A tryptophan in a loop, beside a helix bearing leucine and isoleucine, gave this site a hydrophobic patch among otherwise largely polar and charged residues. The target was an AAA+ ATPase domain-containing protein from the Parcubacteria group, and the binder was a helical minibinder of 86 residues.

Target sequence: MSILILTGPAGSGKNTIAAVLSKRRAKCAVIDIDNVRQMLVQPHKAPWDGEEGHQQQILGVGNGCVLAKNFIQNGCDVLILDVLSNETLSLYKKLLPLHAPIVALLLPTLEEIKKRNATRPQMITTDQIALIYKSQEILKGYDQKIDTTKLSAEEVAEKLNVFF

Starting binder: SSKFQQAMIIQIYADVAIDAGDLDADEASAMAREVYSELEALGDDNLSEDIVLKVLFDYLVEQGIDEDEINATADEYRDLLKEALQ

Folding the sequences together gives this model.
Amino acid sequence: MSILILTGPAGSGKNTIAAVLSKRRAKCAVIDIDNVRQMLVQPHKAPWDGEEGHQQQILGVGNGCVLAKNFIQNGCDVLILDVLSNETLSLYKKLLPLHAPIVALLLPTLEEIKKRNATRPQMITTDQIALIYKSQEILKGYDQKIDTTKLSAEEVAEKLNVFF
Amino acid sequence: SSKFQQAMIIQIYADVAIDAGDLDADEASAMAREVYSELEALGDDNLSEDIVLKVLFDYLVEQGIDEDEINATADEYRDLLKEALQ
């Protein structure tokens, strides 16, 4: 049983690639941390929205790890989808010390990210998308980085299959 | 928005503390918010990356973290910080 964490900016393909990877496994859970954070409804704050927003981000990582451990104990492989910082990547490793999660960064070009996000509902501005992209470019501690610009979800999943 | 800029500065502070200071996530988060409070106390309307990084540098030096390590790590974040301050 293994844990794979997929990071990358919105539009990097995390959900699409997770769907392909999960179908290749006998039992697989996909934990989208955005959905985990939505379970806290009053108050609900974006990660950048003050101290409460940051505390909710940290709580989301913690709850995601609780779910991941439970799925592993019940014979499931686990995919975690989360946009990481050095802080949250460090926290995943602290909370999953016996599971040795593999971290993959999905990072297409900035131009491709802007294109993909232009056709989707947006919670952040184009400038904020660029800032998040740059934060992912300098992220440390991941195990693999994949430029997904010209790769299909199946091709990306094949590259990740050796870790999962 | 000012909240997004604040969050980016705090994230950079925490990330540098982890990288240069070998702090765990909880320590780095608490430190980053303290350093941000010191930055706000300056009362500057126009933050530069030099001012933002100097507040962090002075704090981390007081914690006993190596100056060369702080500078090398902080230099990796200068472009991101400059973008966040625009």

All structures and effects on binding were computed estimates, untested by experiment. Each mutant was made from, and compared with, the best design so far, called the template.

The edit Met8 to Asn seemed to leave predicted affinity intact. Both side chains, in the binder's first helix, only grazed the target's Leu131, so there was probably little to lose. The template was unchanged.

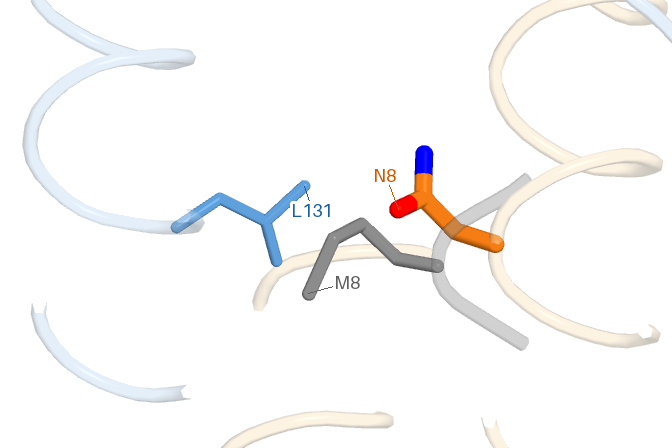
Met8 to Asn beside target Leu131, with the old side chain gray, the new one orange and target residues blue. Only one of the repeated predictions is pictured each time, with dashes for its possible hydrogen bonds; only those that persist from model to model count as bonds in the text.

Applied together, Phe4 to Thr and Tyr77 to Arg were predicted to be detrimental to binding. In the template, the binder's Phe4 lay against target Trp48, Gln128, Leu131 and Ile132, while Tyr77, in the fourth helix, hydrogen-bonded to target Asn86 and touched Ile138. The mutant could not be placed reliably, and the loss of either ring might have been responsible.

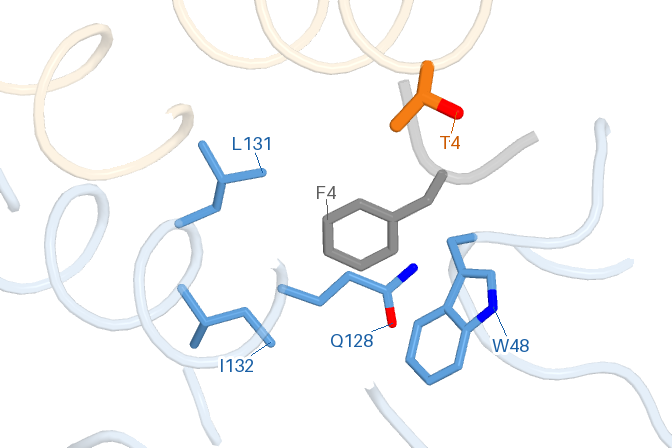
Phe4 to Thr, laid onto the template's pose, with target Trp48, Gln128, Leu131 and Ile132.

Introducing Ala7 to Met brought a decline in modelled binding. The alanine, a turn along from Phe4, had rested directly on the target's Trp48. With methionine no dependable pose emerged, which suggested too little room for a long side chain.

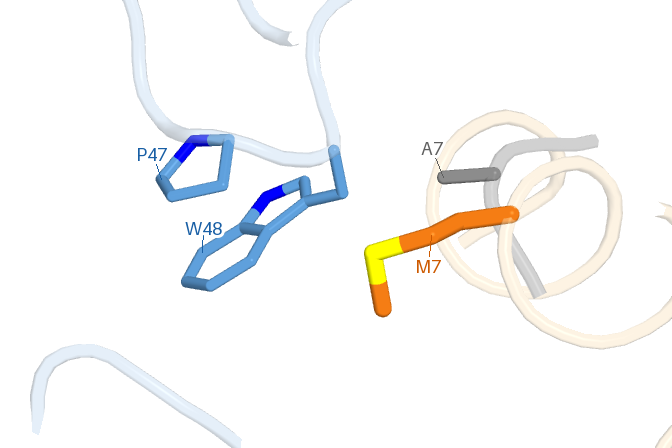
Ala7 to Met near target Pro47 and Trp48.

Predicted binding under Phe4 to Leu was impaired, and the binder's placement became uncertain. Leucine kept the hydrophobic character but probably could not replace a broad, flat ring between the target's Trp48 and the helix carrying Ile132.

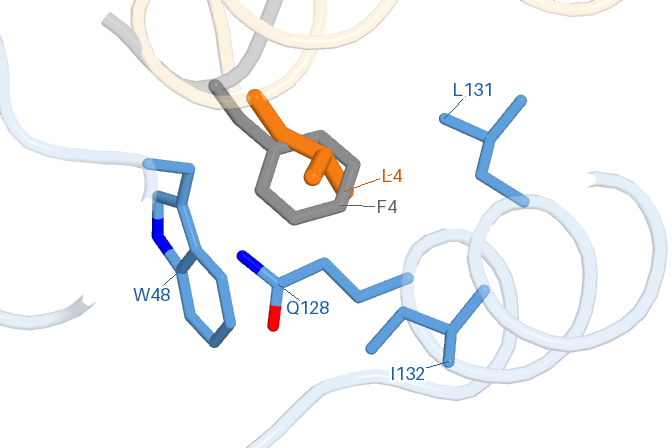
Phe4 to Leu among target Trp48, Gln128, Leu131 and Ile132.

Per the model, Phe4 to Tyr with Ala14 to Glu probably impaired recognition of the target. No trustworthy complex was obtained. Tyrosine added a hydroxyl at a largely hydrophobic patch, and glutamate added an acid where Ala14 had brushed the target's Glu87, so either edit could have been at fault.

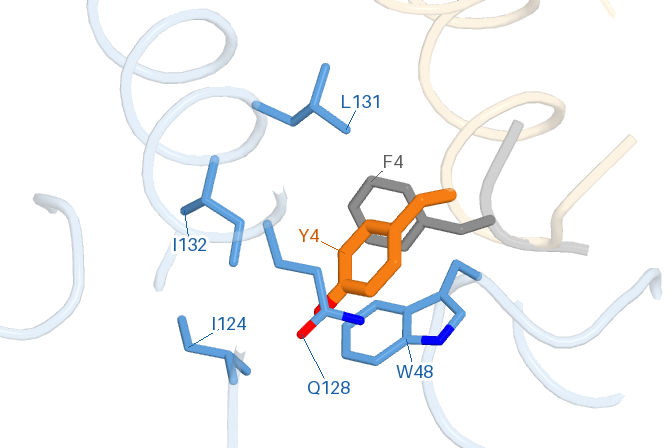
Phe4 to Tyr with target Trp48, Ile124, Gln128, Leu131 and Ile132.

With Val16 to Leu and Glu76 to Lys, predicted affinity was similar to the template's. Binder position 16 made no lasting target contact in either form. Lys76 gave up the glutamate's salt bridge to target Lys140, and the binder's Asp15 rearranged its hydrogen bonds around target Asn86. The bridge appeared dispensable in this pairing, but neither edit was kept.

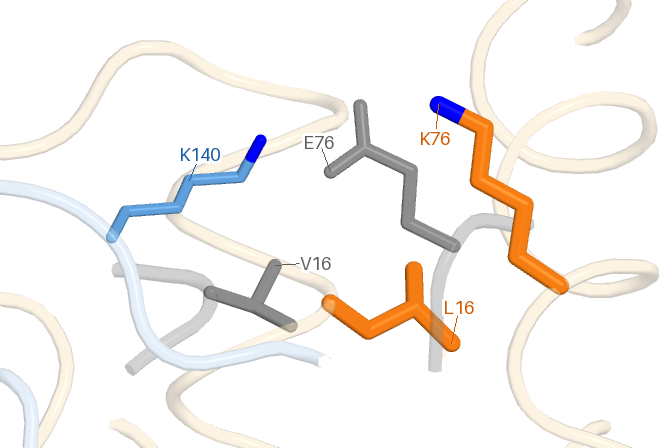
Glu76 to Lys and Val16 to Leu, with target Lys140.

Phe4 to His seemed to diminish predicted affinity. The model found no convincing pose to replace the one with phenylalanine against target Trp48 and Ile132. Histidine is smaller and more polar, so aromaticity alone was apparently not enough.

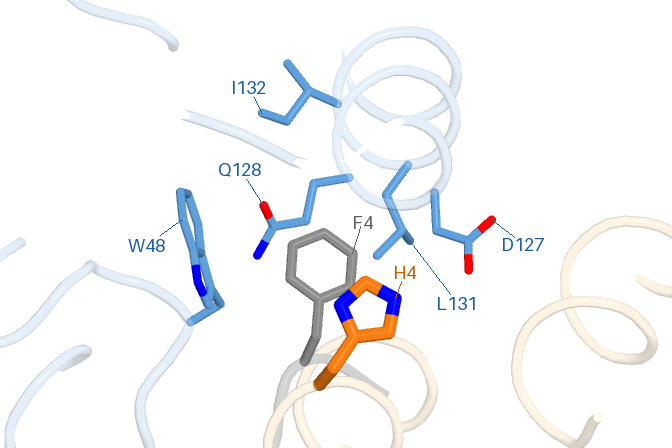
Phe4 to His with target Trp48, Asp127, Gln128, Leu131 and Ile132.

In this binder, Ala7 to Gly was predicted to be strongly beneficial. Where alanine had pressed on the target's Trp48, glycine only skimmed Trp48 and Gly50. The binder's Lys3 lost its salt bridge to target Asp49 but gained a backbone hydrogen bond to Gly50, and its Ile10 reached target Glu51 and His54. Removing the methyl group probably let the helix settle against this loop, which also fitted the result with methionine. This mutant became the template.

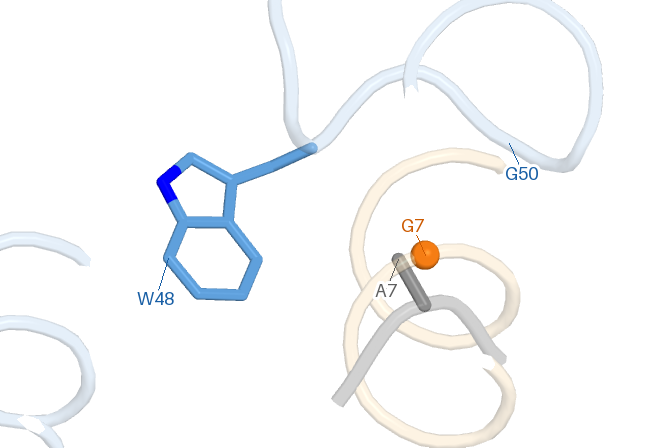
Ala7 to Gly beside target Trp48 and Gly50.

Introducing Asp22 to Val and Leu80 to Ile gave an improvement in computed binding. Position 22, in a binder loop, stayed clear of the target. At position 80, in the fourth helix, leucine had met target Leu131 and Ser135, whereas isoleucine met Lys134 and Ile138. The pose shifted, bringing the binder's Met8 onto target Leu131 and its Asp15 onto Ser85, while Lys3 lost its bond to target Gly50. The new branching may have suited this helical face, although neither edit was tried alone. Both were carried forward.

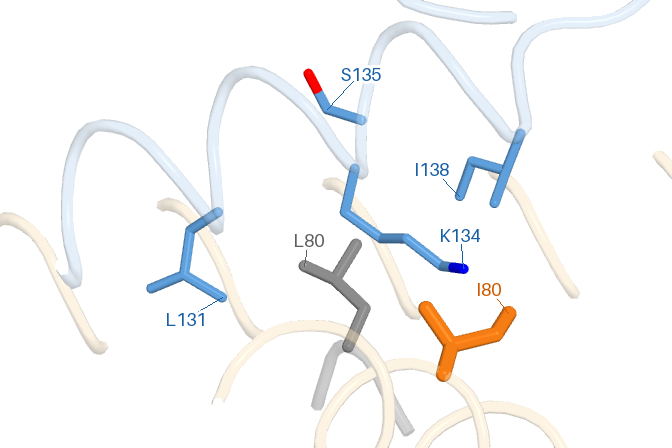
Leu80 to Ile with target Leu131, Lys134, Ser135 and Ile138.

Modelled binding under Leu81 to Ala was preserved. The leucine had made only glancing contact with the target's Leu131 and alanine made none that persisted, as expected of a peripheral position. The template kept its leucine.

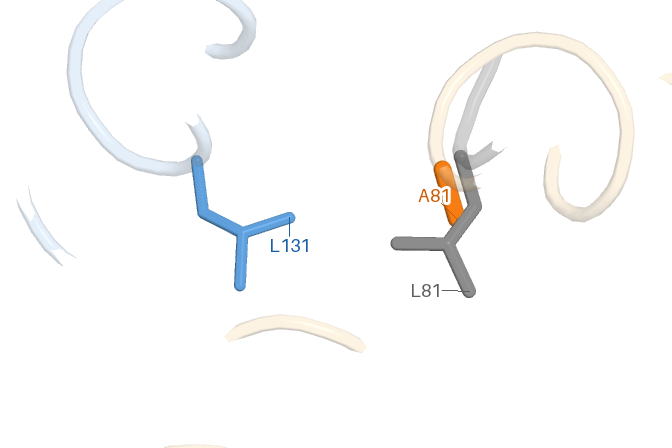
Leu81 to Ala near target Leu131.

According to the model, Ser29 to Ala probably weakened recognition of the target. The serine, in the binder's second helix, had hydrogen-bonded to target Glu87, which alanine could merely touch. The lost polar link was a likely cause, though the binder's Phe4 also slipped off target Leu131.

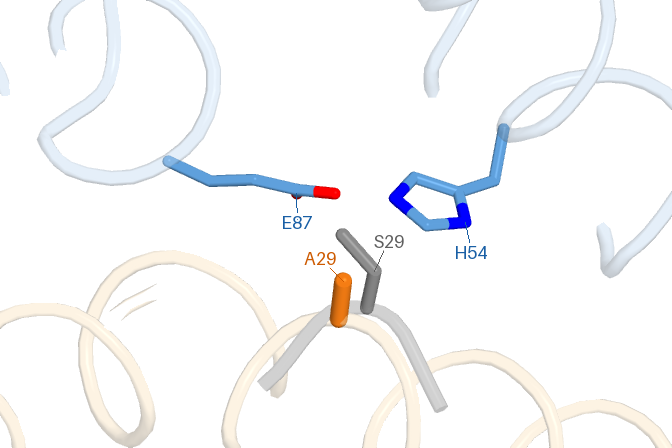
Ser29 to Ala with target His54 and Glu87.

For Ser29 to Asp, predicted affinity was higher than the template's. Aspartate exchanged the hydrogen bond to target Glu87 for one to His54, and the binder's Ala25 came to rest against Glu87. The new bond apparently outweighed the closeness of the two acids. Together with the alanine result, this suggested that the position needed a hydrogen-bonding side chain. Asp29 joined the template.

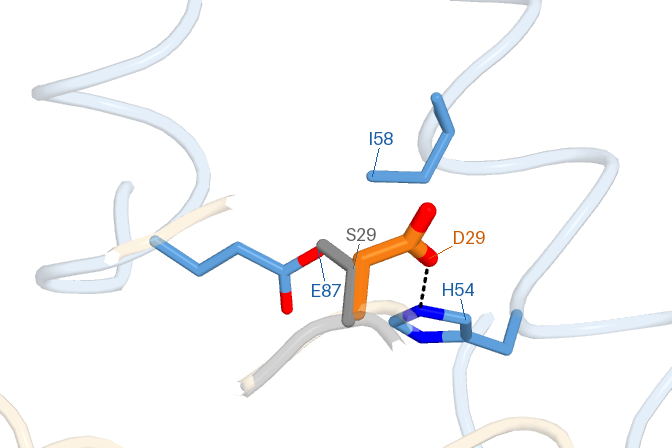
Ser29 to Asp with target His54, Ile58 and Glu87.

Glu40 to Asp with Glu83 to Arg seemed to reduce predicted affinity. Asp40 retained the hydrogen bond to the backbone of target Glu51, but Arg83 replaced a salt bridge to target Lys134 with like charges side by side. That reversal was the likelier cause, though it was not isolated, and the binder's Lys3 and Leu85 also lost contacts with target Asp49 and Leu131, respectively.

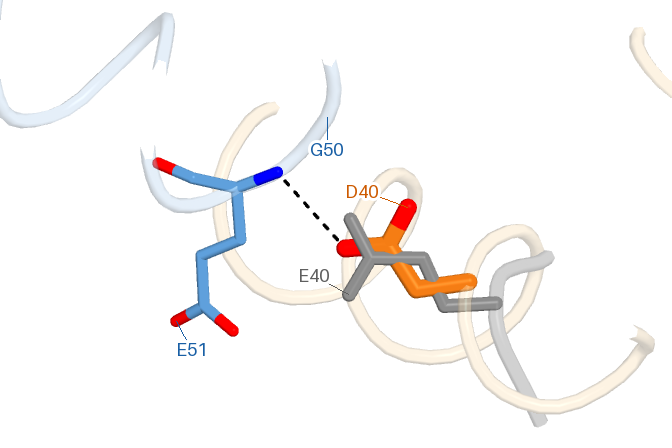
Glu40 to Asp beside target Gly50 and Glu51.

Applied to the current template, Phe4 to Leu was predicted to be detrimental. This time the binder held a pose, in which leucine touched target Trp48 and Asp49 but no longer reached Gln128 or Ile132. The binder's Met8 moved onto Trp48 and Gln128, apparently without making up for the ring.

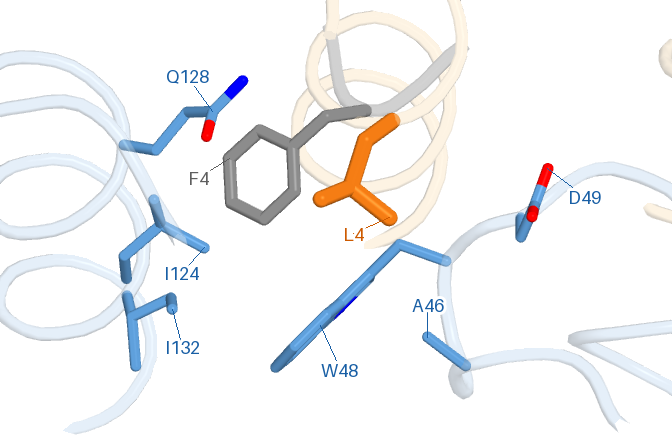
Phe4 to Leu with target Ala46, Trp48, Asp49, Ile124, Gln128 and Ile132.

Introducing Tyr36 to Ala and Glu40 to His produced a decline in predicted binding. Tyrosine had covered target Gly50, Glu51 and His54, and alanine fell short of His54. His40 lost the hydrogen bond to the Glu51 backbone. Both edits thinned the second helix's contacts, and their effects could not be separated.

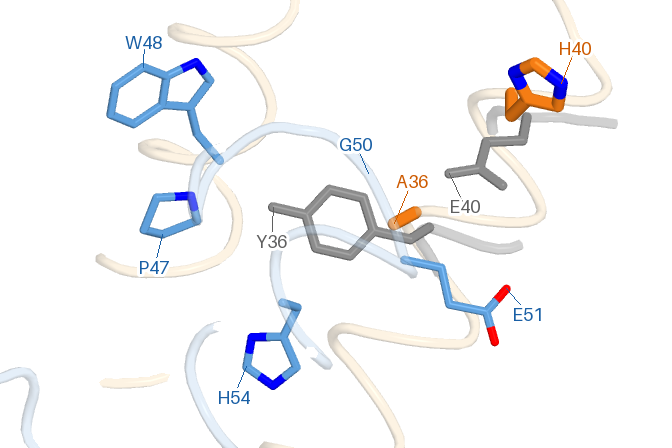
Tyr36 to Ala and Glu40 to His with target Pro47, Trp48, Gly50, Glu51 and His54.

The best design combined Ala7 to Gly, Asp22 to Val, Ser29 to Asp and Leu80 to Ile. It was predicted to bind far better than the starting binder, with a confidently modelled interface.

Final binder: SSKFQQGMIIQIYADVAIDAGVLDADEADAMAREVYSELEALGDDNLSEDIVLKVLFDYLVEQGIDEDEINATADEYRDILKEALQ

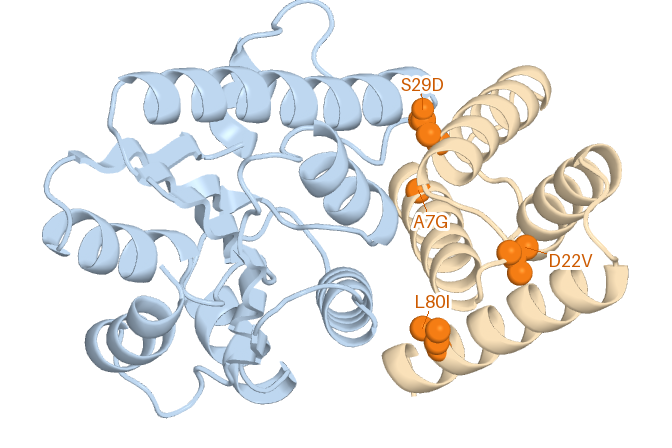
The final complex, with the target pale blue, the binder pale orange and side chains that differ from the start as orange spheres.

Overall, the predictions favored phenylalanine at binder position 4, spanning target Trp48, Gln128 and Ile132, and glycine at position 7 beside the Trp48 loop. They also favored aspartate at position 29, hydrogen-bonded to target His54. Evidence from paired edits gave more tentative support to Ile80 against target Lys134 and Ile138, Glu83 opposite Lys134, and Tyr36 and Glu40 along the target's Gly50 to His54 stretch. The binder's Asp15 at target Asn86 and Asp26 at target Lys94 also contributed contacts but were never varied. The choices to avoid were a smaller or more polar residue at position 4, bulk at 7, loss of hydrogen bonding at 29 and, probably, a positive charge facing the target's Lys134.